Design review of a minibinder against a SUEL-type lectin domain-containing protein

The target was a SUEL-type lectin domain-containing protein from Eumetazoa.

Target sequence: MGPAGPEPIMPNFTVICEGEKGWVQCKQYELIKITKSFWGRDDHVTCPKLPAGLTADRLCETSGDNTLQKVNGQCKNEQACEVVASNIFFDDNSCGNVYKYLKIWYECIPDEANAVDVLKDGGKRRRRRKKKRATKDKRSTKD

Starting binder sequence: LIREIERIIREIERFMRENARYLARLPEYSGRLARMFENLRDMFYEYKRKGASERIYRLFLKDFNRILNLLKFAVAEAKAQD

The predicted pose of the binder on its target:
């Protein structure tokens, strides 16, 4: 019994509470495909411990198309992206003092353009690969 | 608008410093408010650097005022324990 055929891509899921940042991240040589996203509140238990003056007692549905568009602007076809869960980012001022959150469903799909390293100088095709700095000083980019 | 937003950012920073003792009585709430503020402040300076519409700046002003009011609620609640 050998290995099965290609493994199905399992959906990944993350929740980012209002005011926080979060990462959507795939492995090297994989790209993010956002399958669904949600900005608002669809239950009373996600993101507990909210500040006084905010509420989890009301539901709030914002535009799903807008949310998807904004998340894709950051994340589509990227290996990783950081998203700030805020009304500013989604250009949304609805639902008053409801404590919102961002749910993101995504898949990691192979980056076939980068999986084939026809490369560099010898191959007559030039592909400039941006090397990310490892977190020696911290997982951060340039200052 | 940008100057108004920068003034309220400084006001929030001052408020948190001056009321740190009271905010420490509600550490989960004040920690979350501080992170909300810090992330919003960082986003504001990024948008200011890149340029943003007046509408976006009005949203920043609204959200910074909201955070200040939430901090005031938290301090008032903590003071009521005295």
């Amino acid at each position: 019994m050998g290995p099965a055929g290609p493994e199905p891509i399992m959906p990944n899921f993350t929740v980012i509470c209002e005011g926080e940042k979060g990462w959507v991240q795939c492995k090297q040589y994989e790209l993010i495909k956002i399958t669904k996203s949600f900005w608002g509140r669809d239950d009373h238990v996600t993101c507990p411990k909210l500040p006084a003056g905010l509420t989890a007692d009301r539901l709030c549905e914002t535009s799903g198309d807008n949310t998807l568009q904004k998340v894709n602007g950051q994340c589509k076809n990227e290996q990783a992206c950081e998203v700030v869960a805020s009304n500013i980012f989604f250009d949304d001022n609805s639902c008053g003092n409801v404590y919102k959150y961002l749910k993101i469903w995504y898949e990691c799909i192979p980056d076939e353009a980068n999986a084939v390293d026809v490369l560099k100088d010898g191959g007559k095709r030039r592909r400039r690969r941006k090397k990310k700095r490892a977190t020696k000083d911290k997982r951060s980019t340039k200052d | 608008l940008i100057r108004e937003i920068e003034r309220i950012i400084r006001e929030i920073e001052r408020f948190m410093r001056e009321n740190a003792r009271y905010l420490a009585r509600l550490p989960e709430y004040s920690g979350r408010l501080a992170r909300m503020f810090e992330n919003l402040r960082d986003m504001f300076y990024e948008y200011k650097r890149k340029g943003a519409s007046e509408r976006i700046y009005r949203l920043f002003l609204k959200d910074f005022n909201r955070i200040l009011n939430l901090l005031k609620f938290a301090v008032a609640e903590a003071k009521a324990q005295d």

All structures and binding effects described here were predicted by computation, not measured.

1. The first mutant changed binder Met43 to Leu and Arg55 to Lys, and in prediction it looked like a far worse binder than the starting design, which remained the baseline. Met43, on helix 2, had rested against target Val84 and Ile88, while Arg55, on helix 3, had formed a salt bridge with target Asp91. Both replacements were chemically conservative, yet the mutant could not be placed reliably on the target, and neither could be blamed alone.

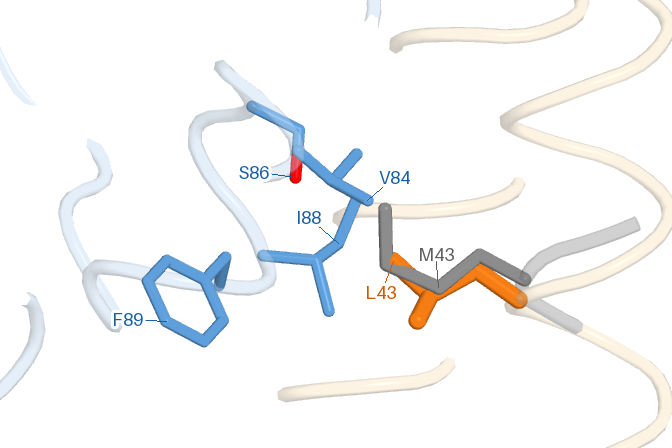
Binder Met43 to Leu beside target Val84, Ser86, Ile88 and Phe89, with the old side chain in gray, the new one in orange and target residues in blue. Here and below, any dashes link polar atoms that lie close in one sampled model; the description keeps to bonds found in a majority of the models.

2. The Tyr47 to Ile mutant, altered on binder helix 2, was expected to bind far less tightly than the baseline. Tyr47 had only grazed target Ile88 and Phe89, and no dependable complex emerged with isoleucine. Such light contacts did not explain so large a loss.

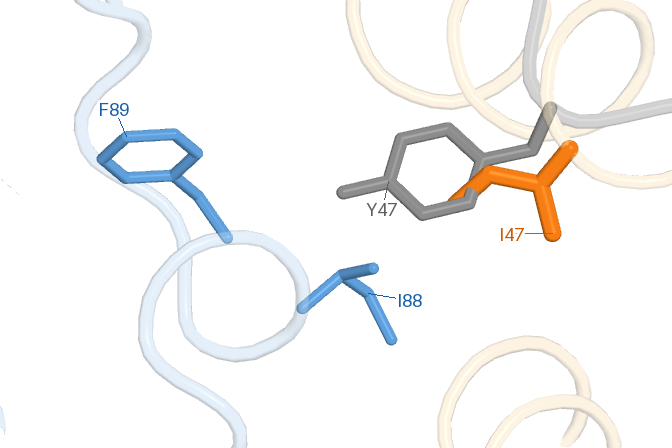
Binder Tyr47 to Ile beside target Ile88 and Phe89.

3. With binder Leu40 to Ala and Leu59 to Phe, the target was predicted to be held far more weakly. Leu40, on helix 2, had lain at the edge of target Ile88, while Leu59, on helix 3, had fitted against target Ile88, Asp91 and Asn93. The mutant's placement was uncertain. Alanine may have left a cavity, or the phenyl ring may have crowded the target, but the two effects were not separated.

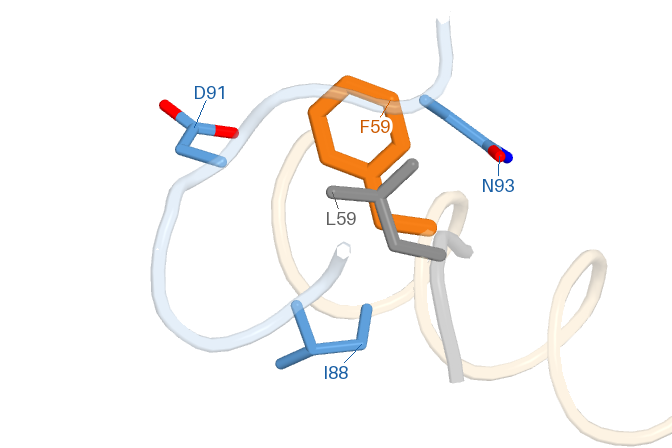
Binder Leu59 to Phe near target Ile88, Asp91 and Asn93.

4. The Arg35 to Tyr mutant, set against the baseline, was a weaker binder in the model. On binder helix 2, Arg35 had leaned on target Glu20 and formed a salt bridge with it. A neutral aromatic ring cannot supply that charge pairing, which may account for the loss, although the new contacts could not be trusted.

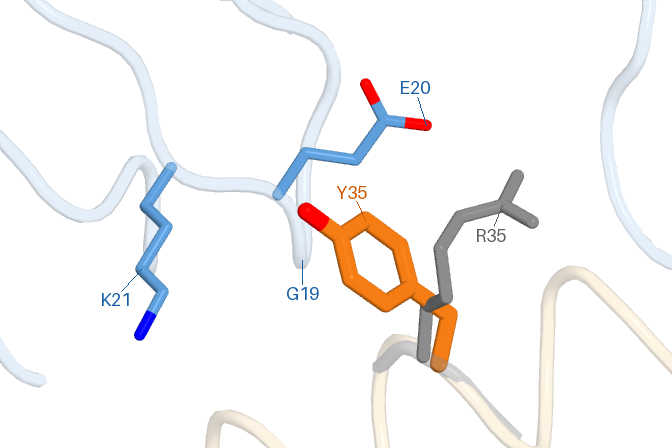
Binder Arg35 to Tyr with target Gly19, Glu20 and Lys21.

5. Changing binder Arg35 to Glu gave a mutant that looked, as modelled, like a worse binder than the baseline. It found no well-defined position on the target. The replacement put a negative charge where a positive one had paired with target Glu20, so repulsion may have accompanied the loss of the salt bridge.

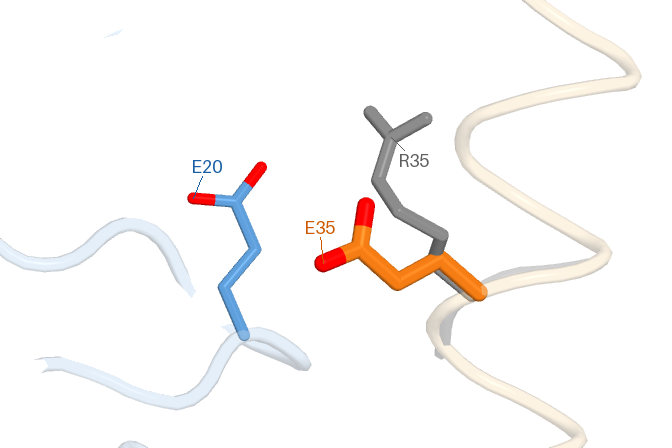
Binder Arg35 to Glu and target Glu20.

6. The Met43 to Glu mutant was expected to bind more tightly than the baseline. Binder Met43 had made nonpolar contact with target Val84 and Ile88. Glutamate kept the first contact, gave up the second and added a hydrogen bond to target Ser86. Its methylene groups apparently supplied packing while its carboxylate found a polar partner that methionine had left unused. This mutant became the baseline.

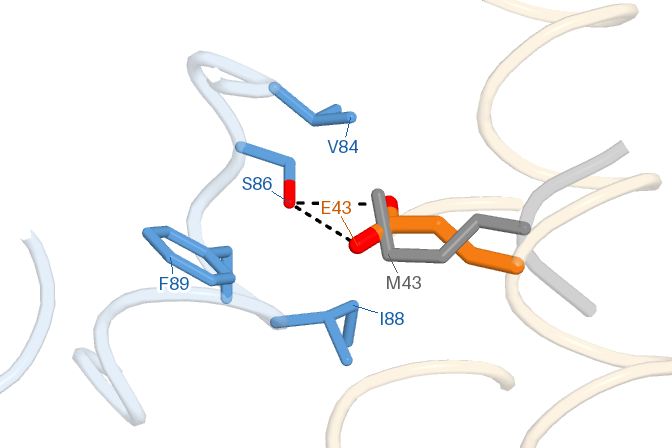
Binder Met43 to Glu near target Val84, Ser86, Ile88 and Phe89.

7. Were binder Arg55 to Tyr adopted, the prediction was that the target would be held far more weakly. Arg55 had been paired with target Asp91, and the tyrosine mutant yielded no convincing bound arrangement. Since nothing else changed, the result suggested that this salt bridge helped anchor helix 3.

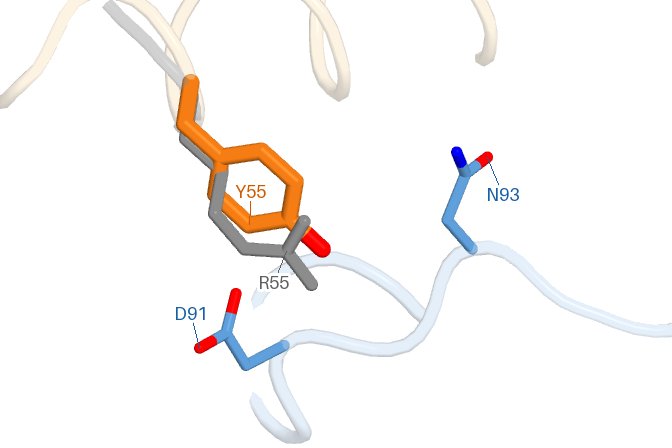
Binder Arg55 to Tyr beside target Asp91 and Asn93.

8. The mutant combining binder Glu46 to Ala and Arg66 to Asn was computed to be a far weaker binder than the baseline. Glu46, on helix 2, had made no lasting target contact, whereas Arg66, on helix 3, had formed a salt bridge with target Glu18. Losing that bridge to a short, neutral amide seemed the likelier cause, but the replacement was not tested alone and the new interface was unresolved.

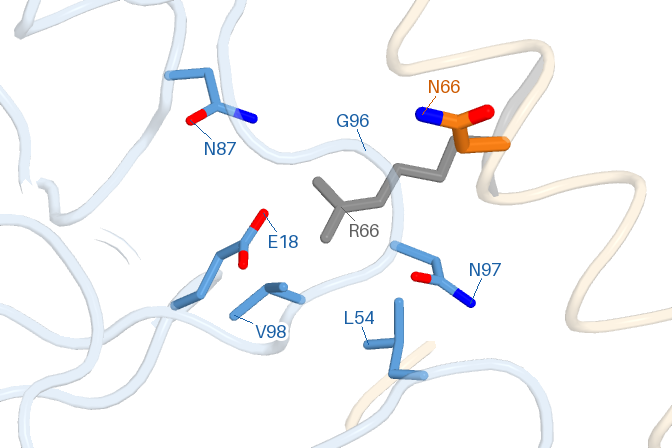
Binder Arg66 to Asn, with the mutant laid onto the earlier design's pose, near target Glu18, Leu54, Asn87 and Asn97.

9. The Met36 to Leu mutant looked like a far worse binder than the baseline in prediction. Met36, on binder helix 2, had lain against target Gly19, and with leucine the binder could not be positioned with confidence. Leucine is similarly hydrophobic but shorter and branched, so the site may have needed methionine's reach and flexibility.

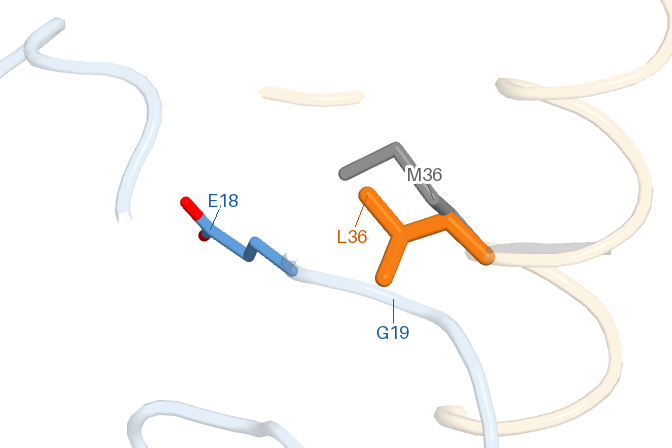
Binder Met36 to Leu, with the mutant overlaid on the earlier design's pose, beside target Glu18 and Gly19.

10. The Asp63 to Glu mutant was predicted to bind far more tightly than the baseline. Asp63, on binder helix 3, had scarcely reached target Asn87 and Ile88. Glutamate, one methylene longer, pressed against both and hydrogen-bonded to Asn87. It also came close to the like charge of target Glu18, but the added reach apparently outweighed any repulsion. Glu63 joined Glu43 in the baseline.

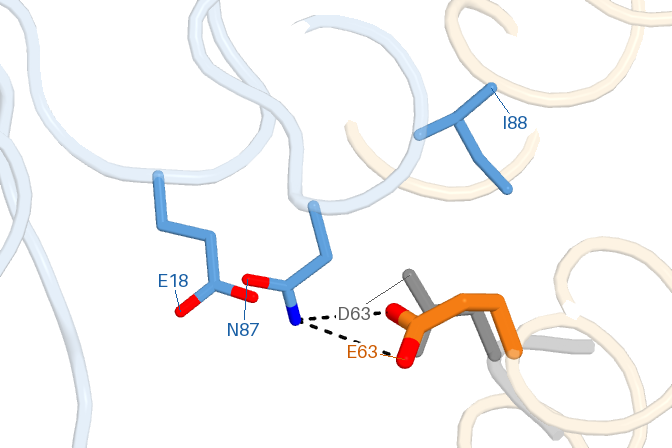
Binder Asp63 to Glu with target Glu18, Asn87 and Ile88.

11. With binder Met36 to Leu made on this new baseline, the target was expected to be held far more weakly. Methionine had touched target Glu18 and Gly19, while leucine kept only Glu18. The losses spread along helix 2: binder Arg32 lost its hydrogen bond to target Tyr99, and binder Asn39 and Glu43 came away from target Lys21 and Val84, respectively. Methionine's shape therefore seemed to help seat the whole helix.

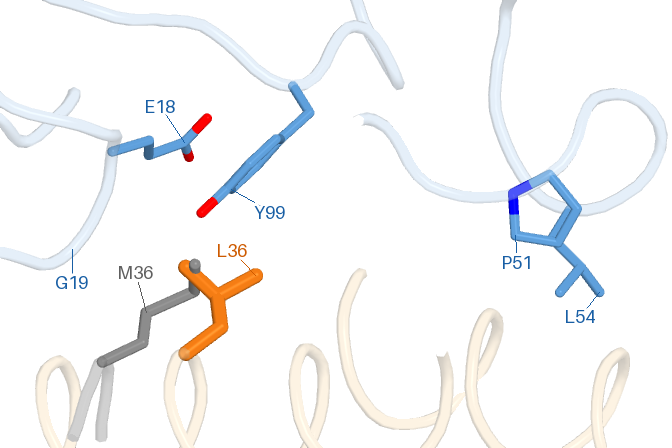
Binder Met36 to Leu among target Glu18, Gly19, Pro51, Leu54 and Tyr99.

12. The mutant with binder Tyr29 to Glu and Phe73 to Asp, set against the baseline, was a stronger binder in the model. On helix 2, Tyr29 had covered target Leu50 and Pro51, whereas Glu29 lay against target Ala52 and made a backbone-to-backbone hydrogen bond with it. On helix 3, Phe73 had touched that alanine, but Asp73 made no persistent contact. Binder Arg32 traded its hydrogen bond to target Tyr99 for one to the backbone of target Leu50, binder Met36 shifted from target Gly19 to Leu54, and binder Arg35 lost its bridge to target Glu20. Removing two bulky rings may have let the target loop settle differently, though neither replacement could be credited alone. Both were carried forward.

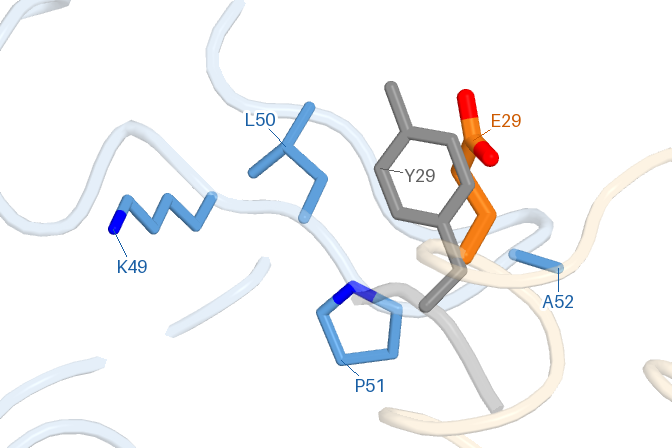
Binder Tyr29 to Glu beside target Lys49, Leu50, Pro51 and Ala52.

13. Binder Glu29 to Tyr with Leu70 to Gln looked worse than the baseline in predicted binding. Tyr29 met target Pro51 and hydrogen-bonded to the backbone of target Ala52, replacing the bond between the two backbones. On helix 3, Leu70 had packed against target Gly53 and Leu54, while Gln70 moved to Pro51 and Ala52, also bonding to the latter's backbone. Binder Arg32 left target Leu50 and Pro51 and bonded to the Lys49 backbone. Binder Arg35 and Met36 regained target Glu20 and Gly19, respectively, but apparently this did not offset the altered grip on the loop.

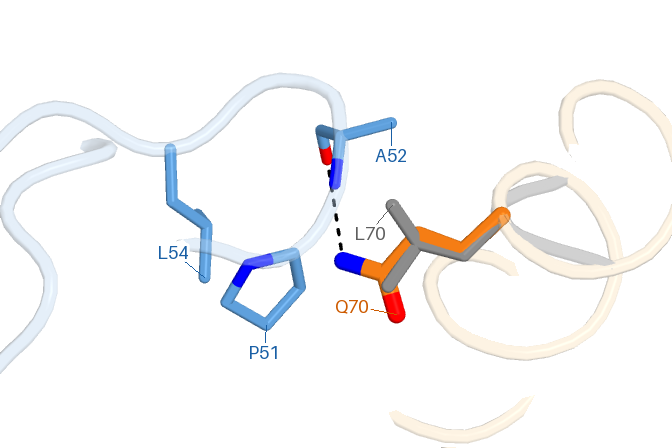
Binder Leu70 to Gln, with the old binder laid onto the new pose, near target Pro51, Ala52 and Leu54.

14. The mutant with binder Glu29 to Asp and Glu43 to Leu was expected to bind about as well as the baseline. Asp29 lost hold of target Ala52, and Leu43 kept the contact Glu43 had by then made with target Ile88 but lacked its bond to Ser86. Binder Arg32 moved its hydrogen bond from the backbone of target Leu50 to that of Lys49, and binder Met36 left target Glu18. A new salt bridge from binder Glu28 to target Lys49, and contact between binder Arg35 and target Glu20, may have compensated. The baseline was kept.

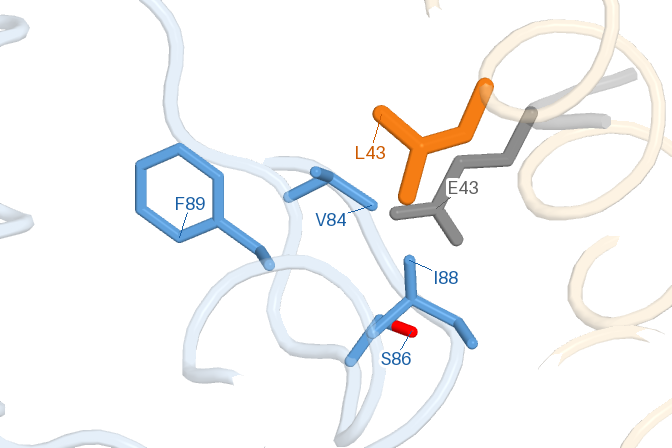
Binder Glu43 to Leu with target Val84, Ser86, Ile88 and Phe89.

15. Were binder Leu59 to His adopted, the target would be held about equally tightly, according to the prediction. Histidine retained the contacts with target Ile88, Asp91 and Asn93, reached target Asn87, and hydrogen-bonded to target Asn93 and the Asp92 backbone. The cost of stripping water from a polar ring may have cancelled the value of those bonds. Leucine stayed in the baseline.

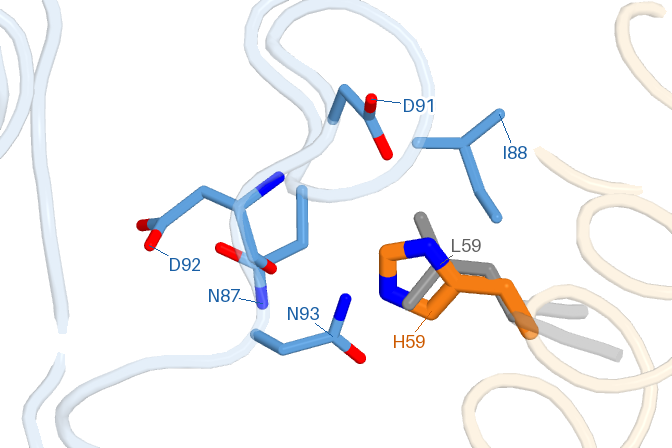
Binder Leu59 to His among target Asn87, Ile88, Asp91, Asp92 and Asn93.

16. Compared with the baseline, the mutant with binder Met36 to Leu and Leu70 to Phe was modelled as a far weaker binder. Leu36 kept target Glu18 but lost Leu54, and Phe70 lay against target Leu50 and Asn97 instead of Gly53 and Leu54. Both positions had thus let go of target Leu54. Because Met36 to Leu had been very costly alone, the result said little about the phenylalanine.

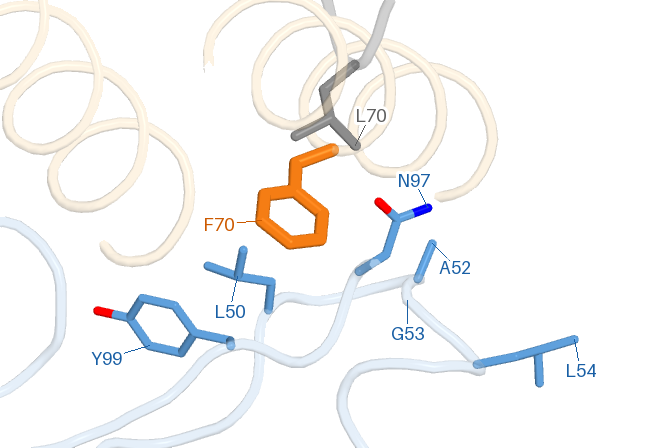
Binder Leu70 to Phe near target Leu50, Gly53, Leu54 and Asn97.

17. The mutant pairing binder Glu29 to Tyr with Ile56 to Gln looked like a worse binder than the baseline in the model. Position 56, on helix 3, only brushed target Ile88 with either side chain. Tyr29 touched target Pro51 and Ala52 but lacked the backbone hydrogen bond. Binder Arg32 again moved its bond from target Leu50 to Lys49, and binder Met36 lost target Leu54, although binder Arg35 recovered its bridge to target Glu20. These shifts pointed toward the tyrosine without isolating it.

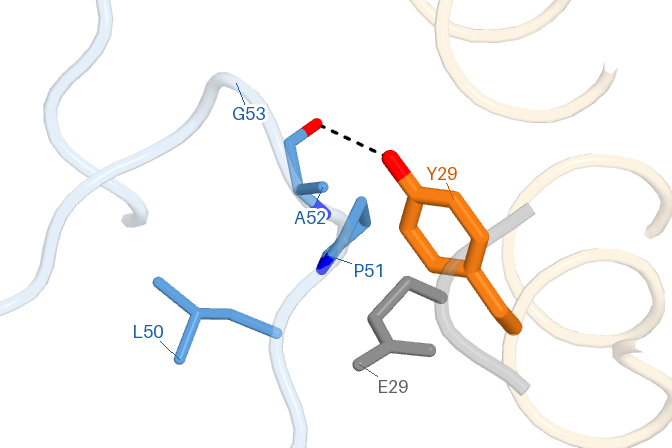
Binder Glu29 to Tyr beside target Leu50, Pro51, Ala52 and Gly53.

18. The Ile56 to Ala mutant was predicted to bind about as tightly as the baseline. Both side chains sat at the fringe of target Ile88. Binder Arg55 gained packing against target Asp91, while binder Leu59 lost its contact with target Ile88. The bulk at position 56 appeared to contribute little overall, and the replacement was not carried forward.

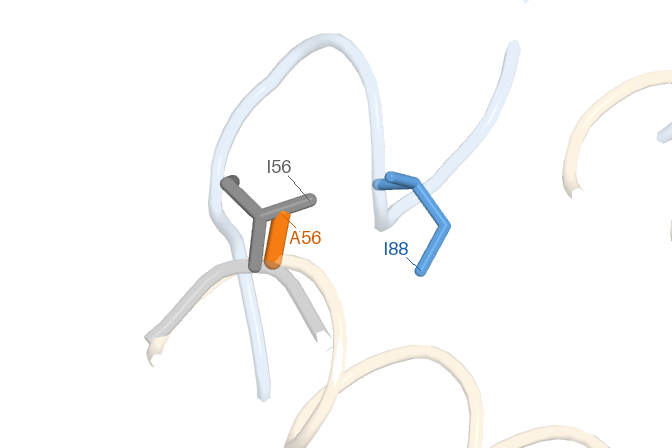
Binder Ile56 to Ala and target Ile88.

The best design overall was mutant 12, which carried Tyr29 to Glu, Met43 to Glu, Asp63 to Glu and Phe73 to Asp. It was predicted to bind far better than the starting design, and its interface was modelled with confidence.

Final binder sequence: LIREIERIIREIERFMRENARYLARLPEESGRLARMFENLRDEFYEYKRKGASERIYRLFLKEFNRILNLLKDAVAEAKAQD

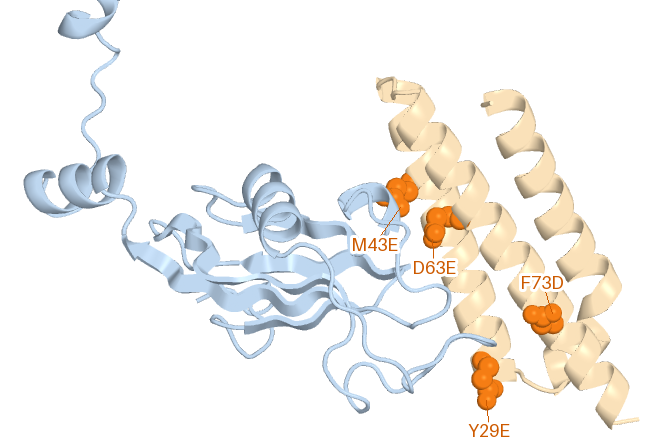
The whole final complex, with the target in pale blue, the binder in pale orange and the side chains that differ from the start as orange spheres.

The predictions favored a binder that surrounded target Ile88 with hydrophobic side chains, here Tyr47, Leu59 and Phe60, and offered hydrogen bonds to its polar neighbors. Glutamate suited binder position 43, facing target Ser86, and especially position 63, where aspartate seemed too short to engage target Asn87. Arginines at binder positions 55 and 66 paired with target Asp91 and Glu18, and binder Asn39 bonded to the backbone of target Gly19.

Along the target loop from Lys49 to Leu54, the predictions favored backbone hydrogen bonds, here from binder Glu29 to target Ala52 and from binder Arg32 to target Leu50. Nonpolar packing came from binder Leu33, Leu70 and the flexible Met36. Acidic residues were preferred to aromatic ones at binder positions 29 and 73, although that gain was seen only as a pair.

The clearest binder replacements to avoid were Met36 to Leu, Tyr47 to Ile and Arg55 to Tyr, each of which alone caused a large predicted loss. Tyrosine or glutamate in place of Arg35 also hurt the starting design. Restoring Tyr29, shortening Leu40 or Arg66, replacing Leu70, and introducing Lys55 or Phe59 fared poorly, but were tested only alongside other replacements. Binder His59 and Ala56 were each tolerated without predicted benefit.